# Designing an antibody against a cupin barrel protein

A lysine stands out at this site on the Cupin 2 conserved barrel domain-containing protein from an Acidobacteriota bacterium, a positive charge beside a stretch of prolines and leucines. The binder is an antibody Fv, numbered sequentially along each chain. All structures and outcomes here are computed predictions, untested by experiment.

Target sequence: MVLLRRVAALVAIAATMSCATRANGKGVLPPANPAAFTPSPYQPERPFVAQPDGALARPIFRTDGAAPYRAEIRDVLIPPGKTTTLAHEAVVVVDTREGTGVATVGDRPIDLAAGTTFGLSQGQTARVQNSGKAPLVLRLYVVTMP

Starting design: VH: EVQLVESGGGLVKPGGSLKLSCTASGFTFSSYGMSWVRQTPEKRLEWVAFINDDGSLKYYPDTVKGRFTISRDNAENTLYLQMSSLKSEDTAIYYCAREDYYYFDYWGLGTTLTVSS VL: DIQMTQSPSSLSASLGGRVTITCKASQDIYKLLAWYQHKPGKGPRLLIHYASTLQPGIPSRFSGSGSGRDYSFSISNLEPEDVATYYCLQEFMLYSFGAGTKLELK

The predicted pose of the binder on its target:
């Protein structure tokens, strides 16, 4: 969590500093190499694409690879009655946007509802089940260190 | 070879009850979700019940909710459909179907239920 | 609930010909659509999943396409064994079938 909070703060600061150059944070000049972190615009019209694991996914944001870390935001949609496994070689923060369900990390269940957030350390997995009648939508914040 | 064999169909009066069975072989039954789907005399296909791999989730359309119960015995590789308060519109051929993430990839040959006075 | 509108309800076509069947969903189903063939006395047979992907062992004269709400299924070079009823199925929000299309040969 400390690394994720630092990376989340860096992503937020870099997003405000980069796009901002007067930016979504206030009063912060861009870093010395502003092109190294060029935020991708949010693309709300990107469609969900079915994955071979029972969920659908869409990209929201990704750093361009010039940054000292890779940060990625993506949405995952799990239809009613479906289960998927979140498994990344990265630190992941999972934010529940819509719907309800259960995430199991190891043997620990976490009830999901809008606003429920949890983290996965590098190498941890979560089994996520949609037990509701509406789509379960998660926003994943994925951070990979080189 | 994947095989699904339904049984237990027959003639029942309105208001009656009947239990269907589906015996699975040729695959790891406990790893798959399963459904019952029926074909009406009008040749429409209607989904009537779903159960996930470990039986912890069950779903039904409103037309049968409260009257039909899907269950499974993973030790016996058997899927069940308990039907009660049967109506004439429940007359159909009932199929057992295996789900592969999204789609029903294998089906049985069906068992016929007739609900008639 | 997602409603599937399948057209036409029946078709008559010649051997070697081509037919097209359509399904329209009441909302986006993200290509989570399958096509089934059903013959009397047998269980339905999966032909195509994910709108356009043929199942192993299905002849390439069967094809599917579409996205969003609008989907199509075609059979080319019609053969006698293609006489059947065809159904679309959405699997995005539980399960809904189209009403079916009965295919007959002239």

The target lysine, K82, forms a salt bridge with heavy-chain E99, while the light chain covers target F48, A50, L56, L77, P79 and P80. Each trial alters the baseline, the best design so far, and its changes carry forward only if it ranks higher.

1. Heavy-chain Y59I, in CDR-H2, is predicted to improve binding. The tyrosine lies against target P80, G81 and G132 and hydrogen-bonds to the nearby backbone, whereas isoleucine simply rests on target S131. However, heavy-chain framework residue D62 gains a salt bridge with target K133, perhaps because the smaller side chain lets it approach. This design becomes the baseline.

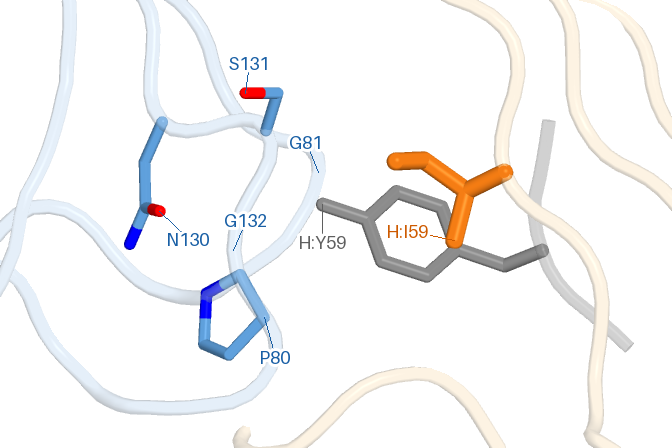
Heavy-chain Y59I, old side chain gray and new orange, is shown with target P80, G81 and N130 to G132 in blue. Each close-up shows one of several predicted models, with close polar atoms joined by dashes; a bond that most other predictions lack is treated as absent in the text.

2. Heavy-chain Y101W + light-chain Y95F ranks far lower. In the baseline, Y101 in CDR-H3 lies along target P52, D53 and G54, and Y95 in CDR-L3 hydrogen-bonds to target K82. The variant cannot be placed reliably on the target. Tryptophan's bulk or phenylalanine's missing hydroxyl could be responsible.

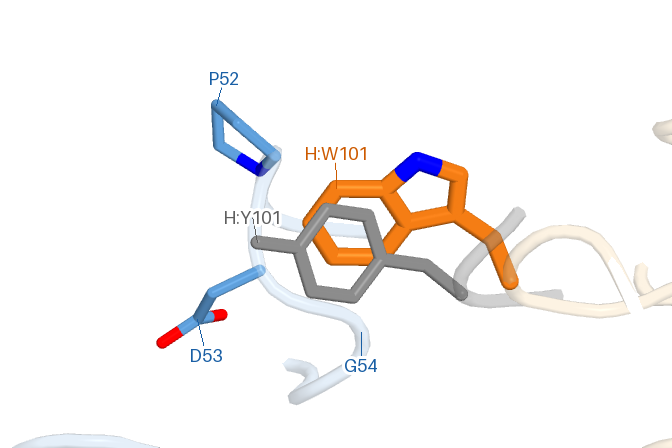
Heavy-chain Y101W is shown with target P52, D53 and G54.

3. Heavy-chain N52T + D54E, both in CDR-H2, is predicted to impair binding greatly. Position 52 still only grazes the target, and glutamate keeps the salt bridge to target R127. Elsewhere, light-chain F92 trades target L56 for P135, light-chain L32 leaves target A50, and heavy-chain I59 leaves target S131, suggesting that the whole antibody shifts.

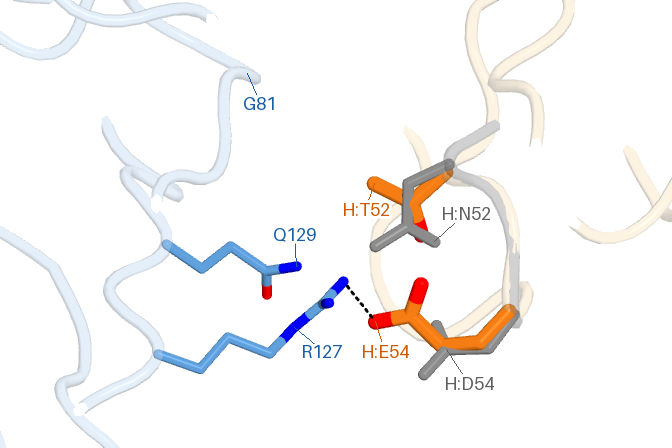
Heavy-chain N52T + D54E appears with target G81, R127 and Q129, the old binder overlaid on the new pose.

4. With heavy-chain L57Y + Y101Q, the design ranks far lower. No dependable complex emerges. The changes replace a CDR-H2 leucine that fits against target G81 and S131, and the ring covering target P52 to G54. Crowding at the first site or lost packing at the second may be the cause.

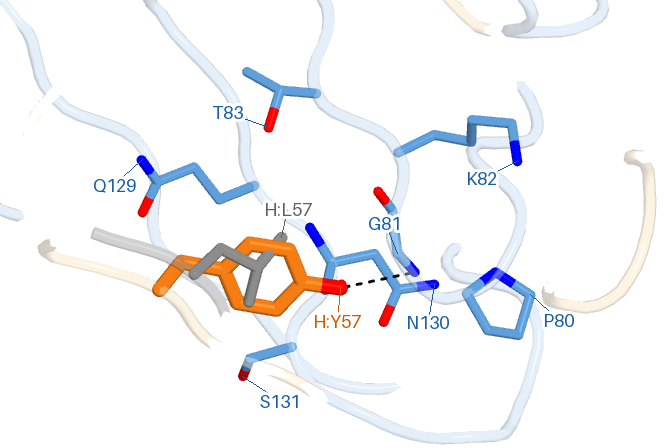
Heavy-chain L57Y is shown with target P80 to T83 and Q129 to S131.

5. Heavy-chain D53R + Y101H ranks lower. Arginine in CDR-H2 gives up the salt bridge to target R127, and neighbouring heavy-chain D54 loses its own, as charge repulsion would suggest. Histidine still touches target D53 and hydrogen-bonds to the backbone of target P52. The charge reversal seems the likelier cause, though it is not tested alone.

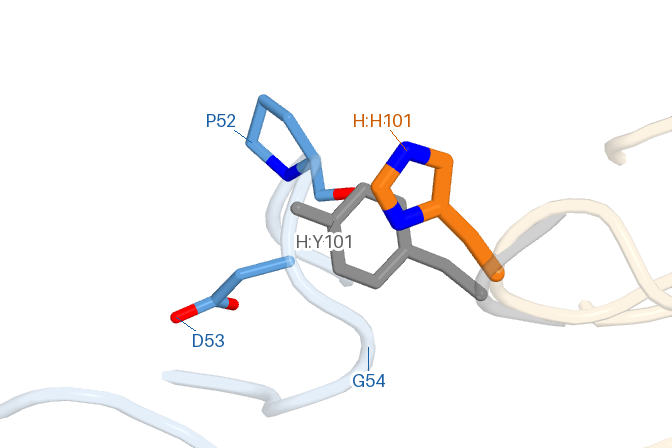
Heavy-chain Y101H appears beside target P52, D53 and G54.

6. Light-chain F92N, in CDR-L3, is predicted to impair binding severely. Phenylalanine sits on a nonpolar patch formed by target L56, L77 and P79, and with asparagine the antibody's placement becomes uncertain. A small polar amide probably cannot cover that greasy surface.

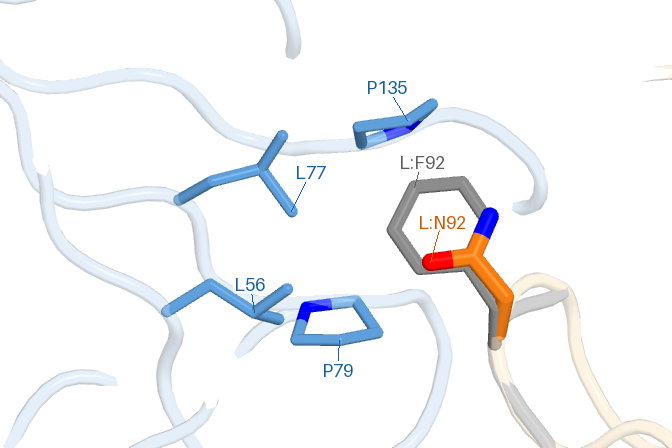
Light-chain F92N is overlaid on the earlier design's pose, with target L56, L77, P79 and P135.

7. Heavy-chain Y102Q, in CDR-H3, ranks far lower. The tyrosine presses against target A50 and G54 and hydrogen-bonds to the backbone of target Q51 and A55. Glutamine can also form hydrogen bonds, yet it yields no convincing complex, which suggests that the ring matters.

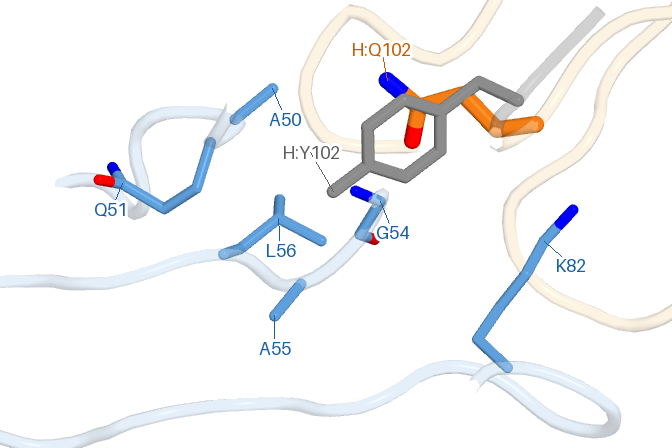
Heavy-chain Y102Q is shown with target A50, Q51, G54 to L56 and K82.

8. For light-chain F92Y, predicted binding is much weaker. The ring stays on target L77 and P79 but leaves L56, while heavy-chain Y101 and Y102 lose their packing against target P52 and A50, respectively. Even an added hydroxyl seems to suit this nonpolar patch poorly.

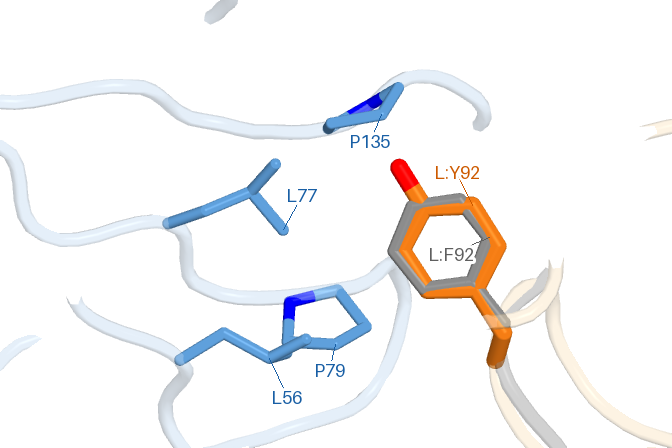
Light-chain F92Y appears with target L56, L77, P79 and P135.

9. Heavy-chain Y102L is predicted to impair binding sharply. The antibody has no well-defined position on the target. Leucine is hydrophobic but lacks both the flat face that tyrosine lays on target A50 and G54 and a side-chain hydrogen-bond donor, so greasiness alone appears insufficient.

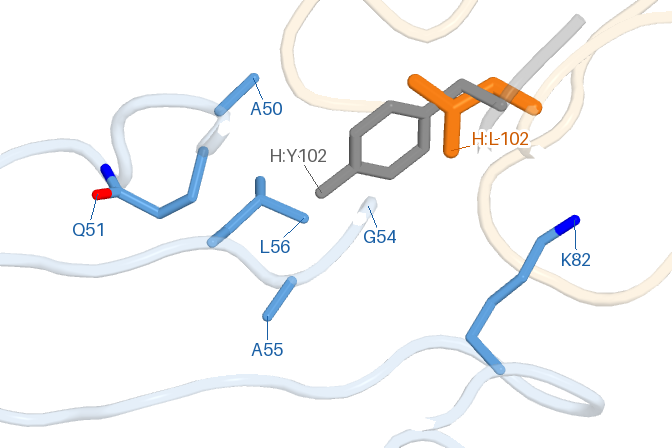
Heavy-chain Y102L is shown with target A50, Q51, G54 to L56 and K82.

10. Heavy-chain L57Q ranks far lower. Leucine's fit against target G81 and S131 gives way to an arrangement too uncertain to interpret. Together with trial 4, this hints that the spot prefers a compact nonpolar side chain.

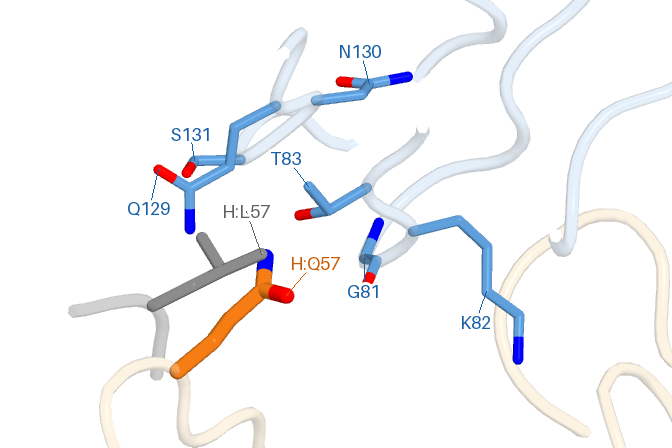
Heavy-chain L57Q appears with target G81 to T83 and Q129 to S131.

11. Heavy-chain D54M + light-chain Y95Q is predicted to impair binding greatly. Uncharged methionine cannot keep aspartate's salt bridge to target R127, and glutamine may not reach target K82 as tyrosine does. The complex is not reliably modelled, and the two effects cannot be separated.

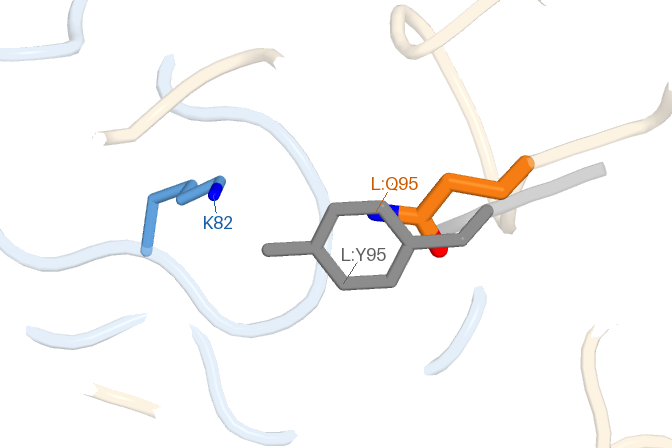
Light-chain Y95Q is shown with target K82.

12. With light-chain Y30H, in CDR-L1, the design ranks lower. Histidine still meets target F48 and L56, while light-chain L32 loses target A50 and light-chain F92 gains target P135. The smaller, more polar ring may cover these hydrophobic residues less well.

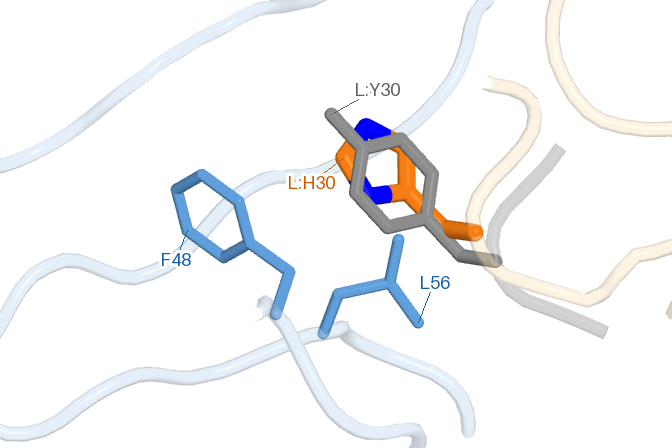
Light-chain Y30H appears beside target F48 and L56.

13. Light-chain M93I, in CDR-L3, ranks far lower. Both side chains touch target P80 and P135, and only the contact between heavy-chain Y101 and target P52 disappears. The contacts do not explain so large a drop.

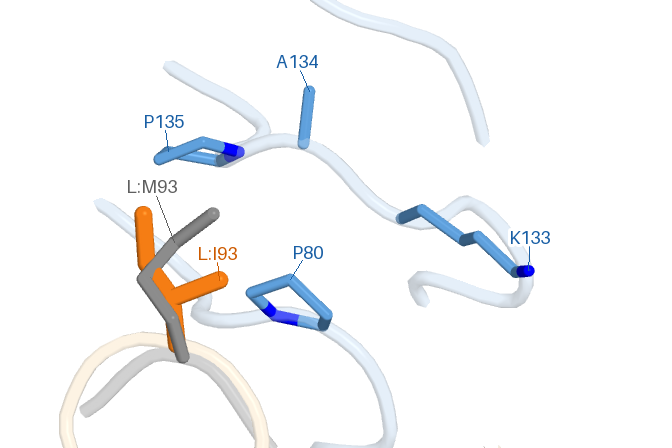
Light-chain M93I is shown with target P80 and K133 to P135.

14. Heavy-chain Y101H + Y102W is predicted to improve binding. Tryptophan keeps the packing on target A50 and G54 and the hydrogen bond to the backbone of Q51, though not A55, and now also lies against target A55, L56, P79 and K82. Histidine gives up tyrosine's packing but retains the bond from its own backbone to target K82, while light-chain Y95 loses its bond to that lysine. The broad indole ring plausibly outweighs these losses, although neither change is tested alone. Both enter the baseline.

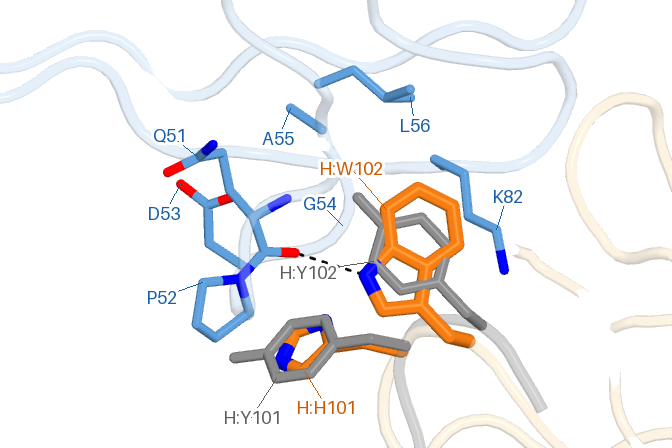
Heavy-chain Y101H + Y102W appears with target Q51 to L56 and K82.

15. Heavy-chain D54G + light-chain L94Y ranks far lower. No trustworthy arrangement results. Glycine removes a charged partner of target R127, and tyrosine may be too bulky where the CDR-L3 leucine meets target P80. Either could account for the decline.

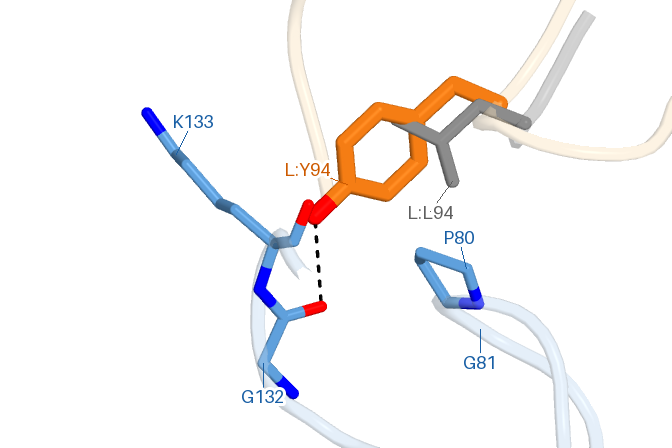
Light-chain L94Y is shown with target P80, G81, G132 and K133.

The best design overall carries heavy-chain Y59I + Y101H + Y102W. It ranks far higher than the start, and its interface is predicted with moderate confidence.

Final design: VH: EVQLVESGGGLVKPGGSLKLSCTASGFTFSSYGMSWVRQTPEKRLEWVAFINDDGSLKIYPDTVKGRFTISRDNAENTLYLQMSSLKSEDTAIYYCAREDHWYFDYWGLGTTLTVSS VL: DIQMTQSPSSLSASLGGRVTITCKASQDIYKLLAWYQHKPGKGPRLLIHYASTLQPGIPSRFSGSGSGRDYSFSISNLEPEDVATYYCLQEFMLYSFGAGTKLELK

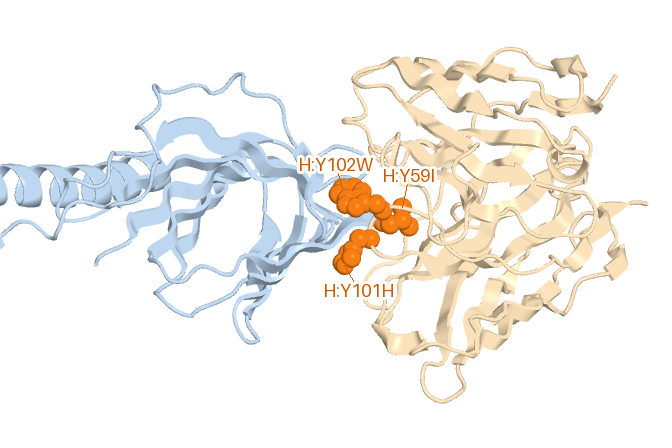
The final complex shows the target in pale blue, the binder in pale orange and the changed side chains as orange spheres.

The predictions favor a large aromatic hydrogen-bond donor at heavy-chain 102, reaching the backbone of target Q51, with tryptophan alongside heavy-chain H101 faring best. They also favor aliphatic side chains at heavy-chain 57 and 59, against target G81 and S131. Acidic residues meet the target's positive charges: heavy-chain D53 and D54 at target R127, and heavy-chain D62 and E99, neither varied here, at target K133 and K82. Over the nonpolar surface, light-chain Y30, F92 and M93 are preferred to every replacement tried.

The predictions argue against removing the ring at heavy-chain 102, adding polarity at heavy-chain 57 or light-chain 92 and, less certainly, disturbing the acids near target R127. Even conservative changes in CDR-L3 can cost much of the predicted binding.